# Binder design against a VapC toxin

The target was a bacterial VapC family toxin of a type II toxin-antitoxin system.

Target sequence: MIILDTHTLIWFIMNDVKLSNNAKKLVVSSEAVFVSVATLWEIAIKMSIGKLSLDGDFDDLFPAQLLANELKVLPIHVDHLSQVSQLPLHHRDPFDRLIIAQGMVENMPIISRDAAFDAYPVKRIW

Starting minibinder: RRNAFDFLAFLSPEDRALVESFMAEFKSGPDGAKVLNAYIKIVLGKEGMSEESKVYLAAAIFTAYYLLYGDDDDDDDDDDQ

Backbone model:
Amino acid sequence: MIILDTHTLIWFIMNDVKLSNNAKKLVVSSEAVFVSVATLWEIAIKMSIGKLSLDGDFDDLFPAQLLANELKVLPIHVDHLSQVSQLPLHHRDPFDRLIIAQGMVENMPIISRDAAFDAYPVKRIW
Amino acid sequence: RRNAFDFLAFLSPEDRALVESFMAEFKSGPDGAKVLNAYIKIVLGKEGMSEESKVYLAAAIFTAYYLLYGDDDDDDDDDDQ
């Protein structure tokens, strides 16, 4: 089981060259690929304030993309929040901190280009 | 920006006040992640609130944090160095 960070999901659905070949292969070939509710939330916010533009509205795009690519939604639980509240202050992005906390609690590797994740006890793959 | 903060209208008066307190403290201090950790602990400690409600209130705090801090990120924490 693996979890995508927000940029990995965006680059995957956009076919962006910033997505590594290894990350692309893992998303396509893995049996259980998770996207956090936190990632979907961040994308919705970015689209609503004009910082992210995709081919379609959030409501049209994301149900289809999750289904087409067999991406599972990872809900947020109180255990994830408890872990976030204890994270050292190495990384400041709130949604990344939540995804890191989820990876720690659920023992899931995170597909992310961001080496700052390596400051935490979580496996990062890129 | 008014649209970005429309989520505040869906909170109870008490929950909205907590999110607004977070935003004020975030703006006054240099370390938003420390403020975030503190407020998540406050949410987790609320008595009489269901797990689902705690998750919802925490999510409102994450949204507020992002709107005040994170809209210029390129892949890194941008200014803490």
């Amino acid at each position: 089981m693996i979890i995508l960070d927000t940029h990995t999901l965006i680059w995957f659905i956009m076919n962006d060259v910033k997505l590594s070949n290894n990350a692309k292969k893992l998303v396509v070939s893995s049996e259980a690929v998770f996207v956090s509710v936190a990632t979907l939330w961040e994308i919705a916010i970015k689209m609503s304030i004009g910082k992210l533009s995709l081919d379609g509205d959030f409501d049209d795009l994301f149900p289809a993309q999750l289904l087409a690519n067999e991406l599972k939604v990872l809900p947020i639980h109180v255990d994830h929040l408890s872990q976030v509240s204890q994270l050292p202050l190495h990384h400041r992005d709130p949604f990344d901190r939540l995804i890191i906390a989820q990876g720690m609690v659920e023992n899931m590797p995170i597909i992310s280009r961001d080496a700052a994740f390596d400051a935490y006890p979580v496996k990062r793959i890129w | 920006r008014r649209n970005a903060f429309d989520f505040l209208a869906f909170l109870s008066p008490e929950d909205r006040a907590l999110v607004e307190s977070f935003m004020a403290e975030f703006k006054s201090g240099p370390d938003g992640a420390k403020v975030l950790n503190a407020y998540i602990k406050i949410v987790l400690g609320k008595e009489g609130m269901s797990e689902e409600s705690k998750v919802y209130l925490a999510a409102a705090i994450f949204t507020a944090y992002y709107l005040l801090y994170g809209d210029d990120d390129d892949d890194d924490d941008d200014d803490d160095q």

All structures and changes in binding described here came from computation, not experiment.

## The faces of binder helices 2 and 3

The first mutant was p.Leu36Phe/p.Phe62Ala. Leu36, in helix 2, had grazed target Pro94 and Arg97; Phe62, in helix 3, had contacted target Val84, Pro94 and Leu98. By the model's reckoning, the mutant bound more strongly than the starting design, and it became the baseline. Phe36 rested against target Pro94, while Ala62 made only glancing contacts. Bulk perhaps fitted better at 36 than at 62.

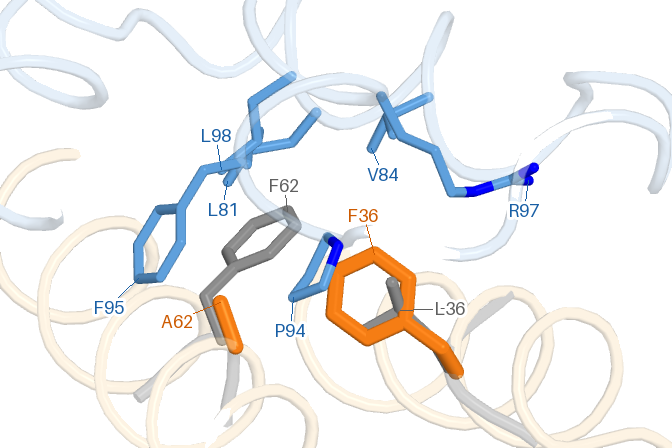
Replacements p.Leu36Phe/p.Phe62Ala near target Pro94 and Leu98, with old side chains gray, new ones orange and target residues blue. Only one of the repeated predictions is pictured each time, with dashes for its possible hydrogen bonds; only those that persist from model to model count as bonds in the text.

In p.Ala59Trp/p.Ala62Phe, the outgoing alanines had respectively contacted target Trp41 and brushed target Pro94, Phe95 and Leu98. Scoring placed predicted binding below the baseline. Trp59 found no new partner, and Phe62 pressed against target Leu81, Pro94, Phe95 and Leu98. Either large side chain may have crowded the interface.

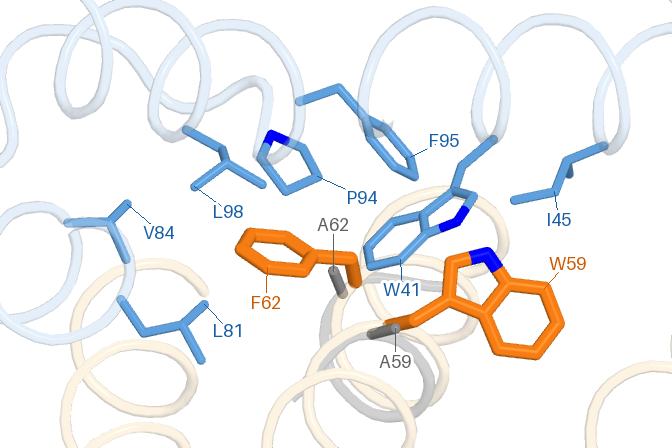
Replacements p.Ala59Trp/p.Ala62Phe near target Trp41, Leu81 and Phe95.

Mutant p.Ile40Gln/p.Leu67Met replaced Ile40, which lay against target Leu81 and Ser85, and Leu67, which met target Ile49. Its computed binding was judged far worse. No reliable structure emerged, though polar glutamine plausibly suited the target's leucine poorly.

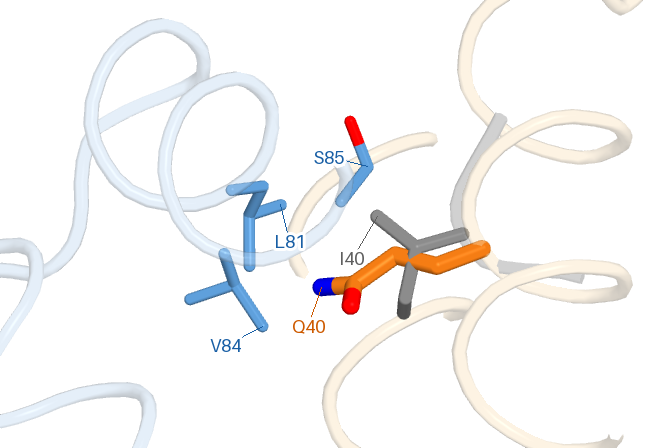
Replacement p.Ile40Gln with target Leu81, Val84 and Ser85.

Before p.Lys41Glu/p.Tyr66Ile, Lys41 touched target Ser85, and Tyr66 spanned target Ile45, Lys46 and Phe95. The model rated this mutant a weaker binder. Glu41 kept its contact, Ile66 traded target Lys46 for Glu42, and binder Asn37 lost its hydrogen bonds to the target backbone. Either helix could have carried the cost.

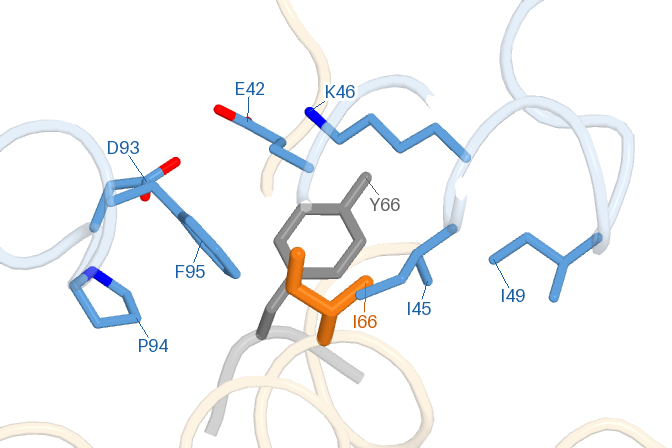
Replacement p.Tyr66Ile near target Glu42, Ile45 and Lys46.

In p.Thr63Ser/p.Asp77Gln, Thr63 had hydrogen-bonded to target Trp41 and touched Ile45; Asp77 had no regular partner. Predicted binding came out about level with the baseline, which was retained. Ser63 kept only the hydrogen bond, and Gln77 skimmed target Arg113. Threonine's methyl group thus seemed dispensable.

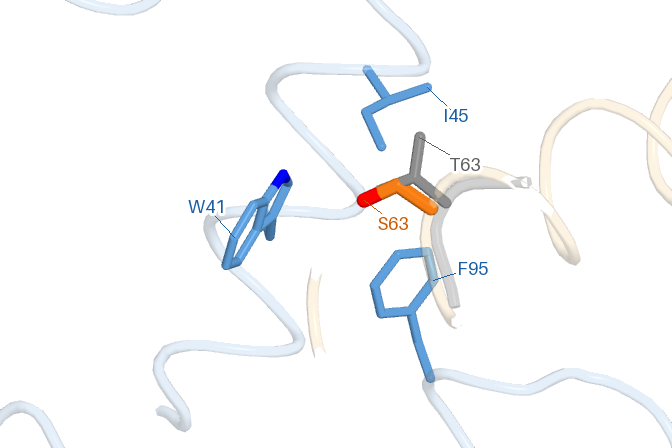
Replacement p.Thr63Ser near target Trp41 and Ile45.

Mutant p.Ala33Gly/p.Tyr66Arg altered Ala33, which grazed target Leu89, His91 and Arg97, and the tyrosine lying across target Ile45, Lys46 and Phe95. Modelled binding was judged worse. Gly33 brushed only target Leu89. Arg66 formed salt bridges with target Glu42 and Asp93 but approached the positive Lys46. Repulsion, lost ring packing or glycine's poor helix propensity may have outweighed those bridges.

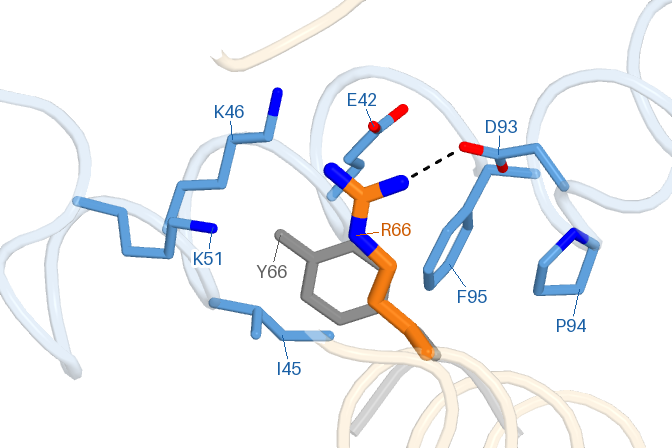
Replacement p.Tyr66Arg near target Glu42, Lys46 and Asp93.

In p.Ala4Phe/p.Ala58Leu, Ala4 had skimmed target Ile49, and Ala58 had sat against target Leu81. By the model's estimate, binding was far weaker. Phe4 found no lasting contact, and Leu58 still met only target Leu81, suggesting little room for extra bulk.

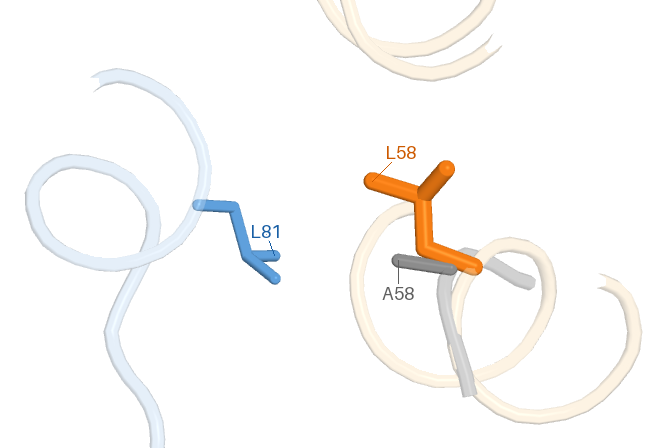
Replacement p.Ala58Leu beside target Leu81.

Mutant p.Phe7Tyr/p.Ala59Leu changed Phe7, which lacked a steady partner, and Ala59, beside target Trp41. Scoring put its predicted binding above the baseline, and both replacements were carried forward. Leu59 bridged target Trp41 and Ile76, Tyr7 brushed that tryptophan, and binder Phe5 settled onto target Trp41 and Ile45. Fuller coverage of this hydrophobic patch probably helped.

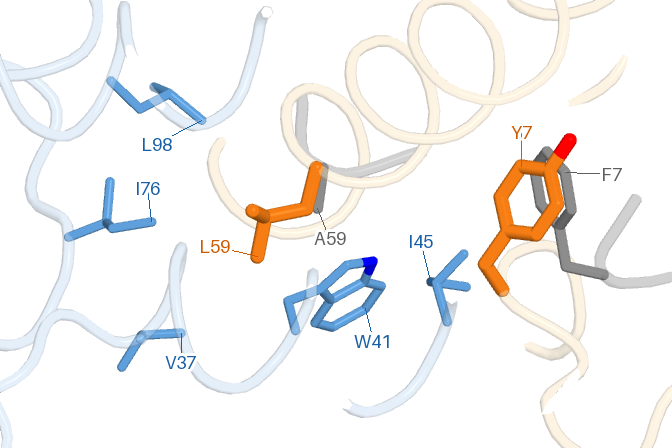
Replacements p.Phe7Tyr/p.Ala59Leu near target Trp41, Ile45 and Ile76.

Before p.Leu44Pro/p.Ala62Trp, Leu44 covered target Val78, Leu81 and Ser82, and Ala62 met target Pro94 and Phe95. Computed binding was judged far worse. Pro44 lost target Leu81. Trp62 made broad contact, but the binder shifted and its Asn37 lost hydrogen bonds to the target backbone. Proline may have distorted helix 2, and tryptophan may have acted as a wedge.

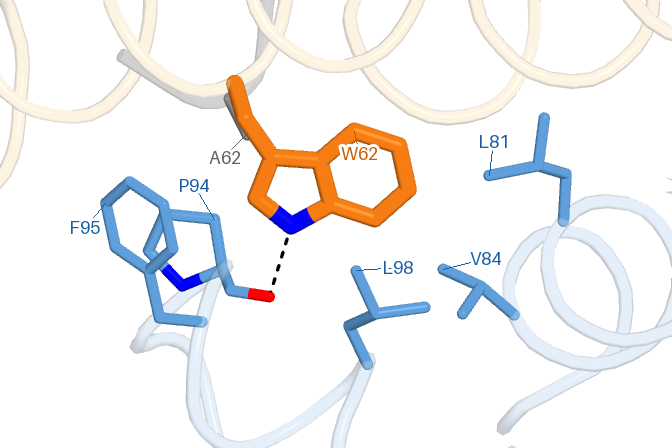
Replacement p.Ala62Trp near target Pro94, Phe95 and Leu98.

## The flanking loops and neighbouring helices

In p.Gly70Trp/p.Asp78Asn, Gly70 had just reached target Lys51, while Asp78 had no stable contact. The model rated binding about as good as the baseline's, and neither replacement was kept. Trp70 lay against target Ile49 and Lys51; Asn78 stayed free. Extra packing here apparently added little.

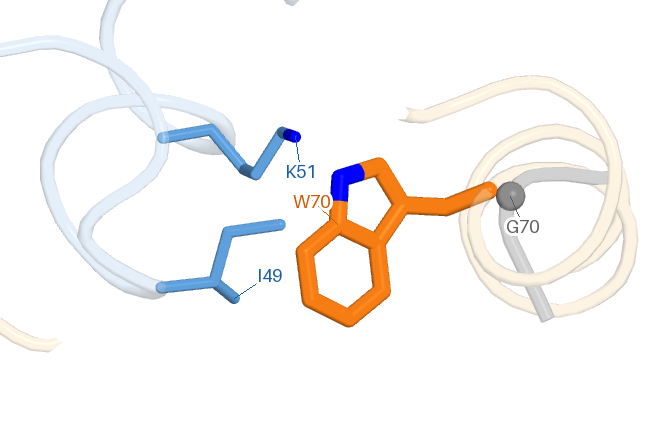
Replacement p.Gly70Trp near target Ile49 and Lys51.

Mutant p.Arg1Ile/p.Tyr66His replaced Arg1, hydrogen-bonded to the backbone of target Ile49, and Tyr66, on target Ile45, Lys46 and Phe95. Predicted binding fell below the baseline. Ile1 disengaged, and His66 bonded to target Asp93 but left Ile45 and Lys46. Binder Phe5 and Thr63 also lost their hold on target Trp41. The new bond probably could not repay these losses.

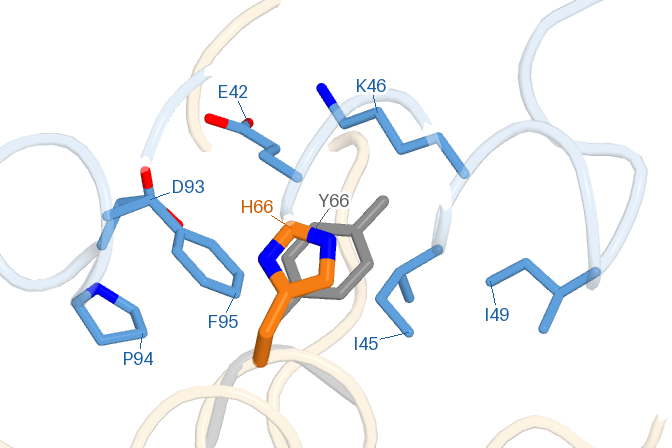
Replacement p.Tyr66His near target Ile45, Asp93 and Phe95.

In p.Leu44Lys/p.Glu51Met, Leu44 had covered target Val78, Leu81 and Ser82; Glu51 had touched target His77 and Val78, hydrogen-bonding to the latter's backbone. Modelled binding was judged much worse. Lys44 bonded to target Ser82 but lost Leu81, and Met51 lacked the backbone bond. Placing a charge against a largely nonpolar surface was a likely additional cost.

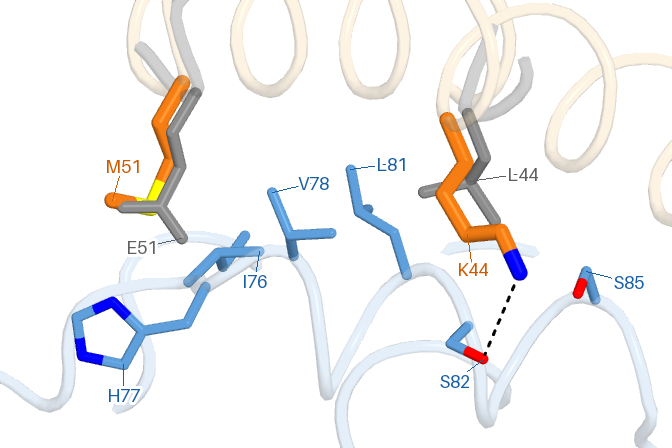
Replacements p.Leu44Lys/p.Glu51Met near target Val78, Leu81 and Ser82.

Mutant p.Arg2Pro/p.Tyr69Gln changed the unengaged Arg2, along with Tyr69, which leaned on target Arg92. By the model's reckoning it was a stronger binder, and it became the baseline. Pro2 remained free. Gln69 kept the contact with target Arg92 and hydrogen-bonded to its backbone, while binder Asp31 gained a salt bridge to the same arginine. These polar links plausibly explained the gain.

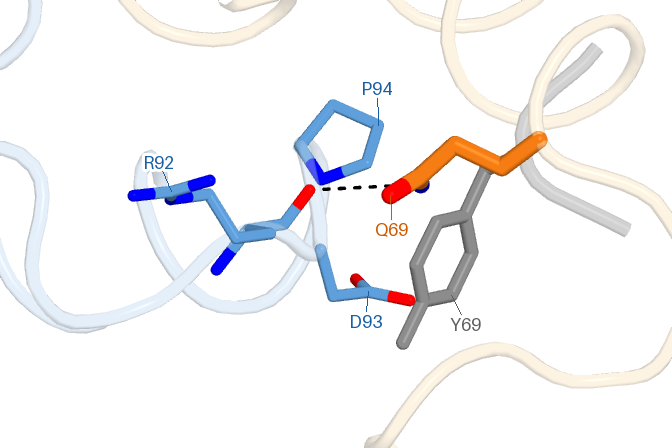
Replacement p.Tyr69Gln near target Arg92, Asp93 and Pro94.

Before p.Asn37Lys/p.Asp77Trp, Asn37 hydrogen-bonded to target Arg97 and the backbone of Ser85 and Leu87; Asp77 grazed target Trp11 and Arg113. Scoring placed expected binding below the baseline. Lys37 retained only the bond to target Leu87 and brought a like charge near Arg97. That probably outweighed Trp77's new packing against target Thr6, His7, Ile10 and Leu52.

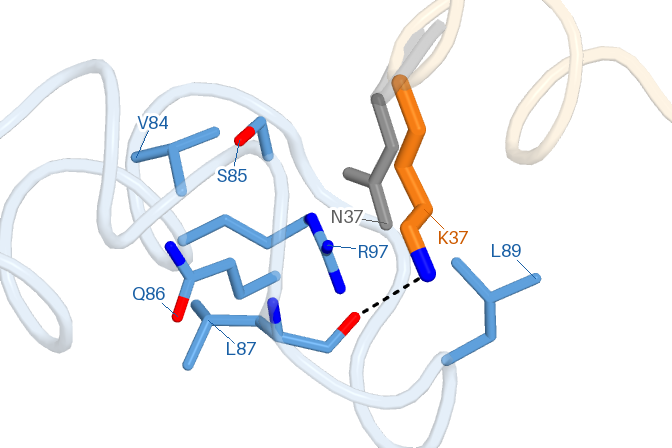
Replacement p.Asn37Lys near target Ser85, Leu87 and Arg97.

In p.Ala62Glu/p.Asp75Leu, Ala62 had rested on target Phe95, and Asp75 had no consistent partner. Computed binding was judged far worse. Leu75 reached target His7, Ile10 and Lys46, while Glu62 lodged among target Pro94, Phe95 and Leu98. Despite a backbone hydrogen bond, burying a carboxylate there was probably costly.

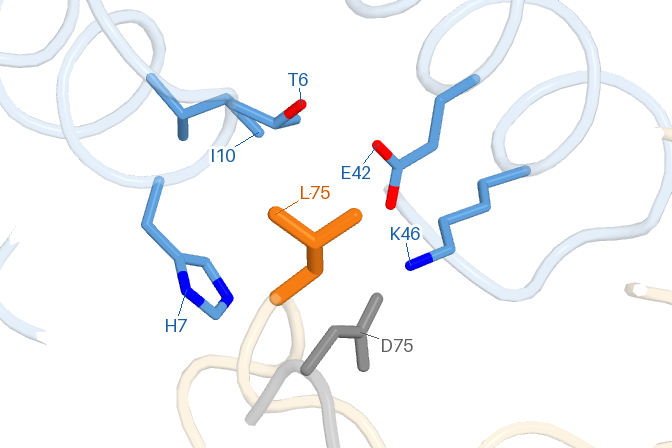
Replacement p.Asp75Leu near target His7, Ile10 and Lys46, with the old binder overlaid on the new pose.

Mutant p.Asn37Tyr/p.Thr63Trp replaced hydrogen-bonding residues: Asn37 had held target Ser85, Leu87 and Arg97, and Thr63 had held target Trp41. The model predicted far weaker binding. Of those bonds, only the one to target Arg97 survived, although Trp63 spread across target Ile45, Lys46, Ile49 and Phe95. Aromatic bulk seemed a poor substitute for compact polar groups.

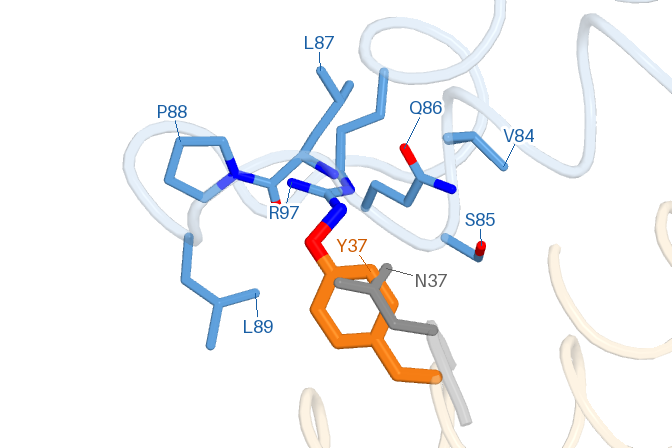
Replacement p.Asn37Tyr near target Ser85, Leu89 and Arg97.

In p.Leu44Gln/p.Ala62Trp, Leu44 had contacted target Val78, Leu81 and Ser82, and Ala62 had met target Phe95. Predicted binding fell far below the baseline. The binder could not be placed reliably, so polarity at 44 and crowding at 62 remained tentative explanations.

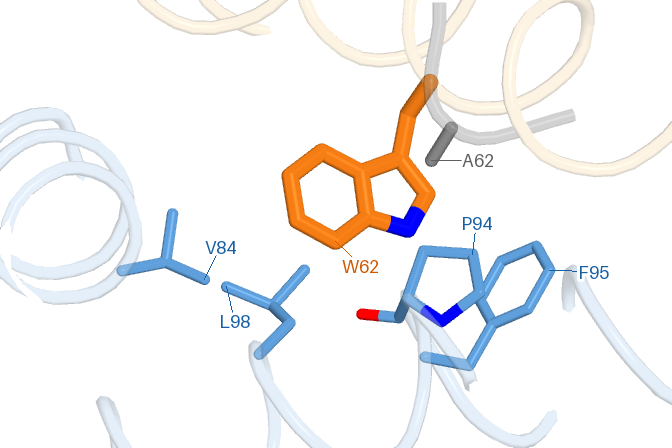
Replacement p.Ala62Trp with target Val84, Pro94, Phe95 and Leu98.

Mutant p.Arg1Gln/p.Pro30Ala changed loop residues that had no persistent target contact in the baseline. Its modelled binding was judged better, and both replacements were kept. Neither new residue engaged the target. Binder Ala62 gained contact with target Pro94, and binder Asp71 lost a salt bridge to target Lys51, but these shifts did not clearly explain the result.

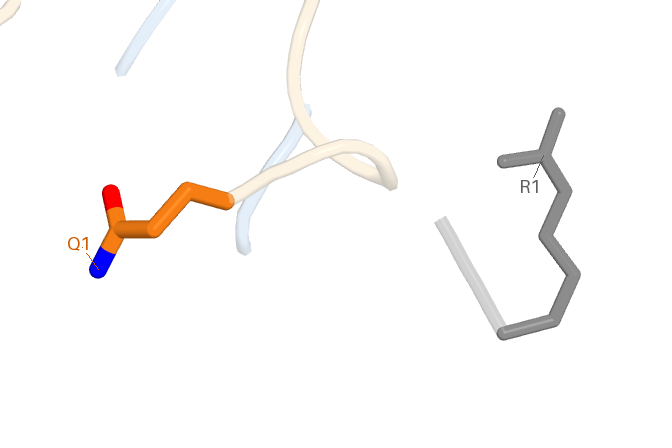
Replacement p.Arg1Gln, with the old binder overlaid on the new pose and no target residue near enough to draw.

## The whole interface

That mutant was the best overall, predicted to bind far better than the starting design, with a confidently modelled interface. It carried p.Arg1Gln/p.Arg2Pro/p.Phe7Tyr/p.Pro30Ala/p.Leu36Phe/p.Ala59Leu/p.Phe62Ala/p.Tyr69Gln.

Final sequence: QPNAFDYLAFLSPEDRALVESFMAEFKSGADGAKVFNAYIKIVLGKEGMSEESKVYLALAIATAYYLLQGDDDDDDDDDDQ

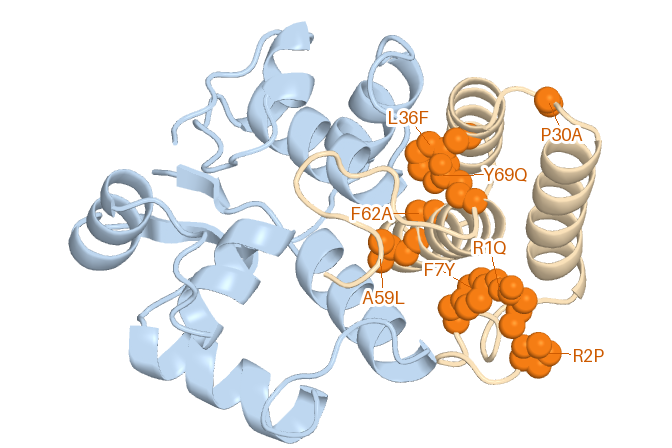
The final complex, with the target pale blue, the binder pale orange and side chains that differ from the start as orange spheres.

Because replacements came in pairs, preferences at single positions remained inferences. The predictions favored hydrophobic binder side chains of well-matched size: Phe36 on target Pro94, Ile40 and Leu44 around target Leu81, and Leu59 between target Trp41 and Ile76. They also favored tyrosine at 66, across target Ile45, Lys46 and Phe95, and small alanines at 58 and 62.

The preferred polar anchors were binder Asn37 for target Ser85, Leu87 and Arg97, Glu51 for the backbone of target Val78, a small hydroxyl side chain at 63 for target Trp41, and Gln69 for the backbone of target Arg92.

The predictions disfavored bulk at binder positions 37, 58, 62 and 63, charge at 62, polar residues at 40 or 44, and proline at 44. Added hydrophobic contacts from the binder's tail did not rescue predicted binding when the helical face was also disturbed.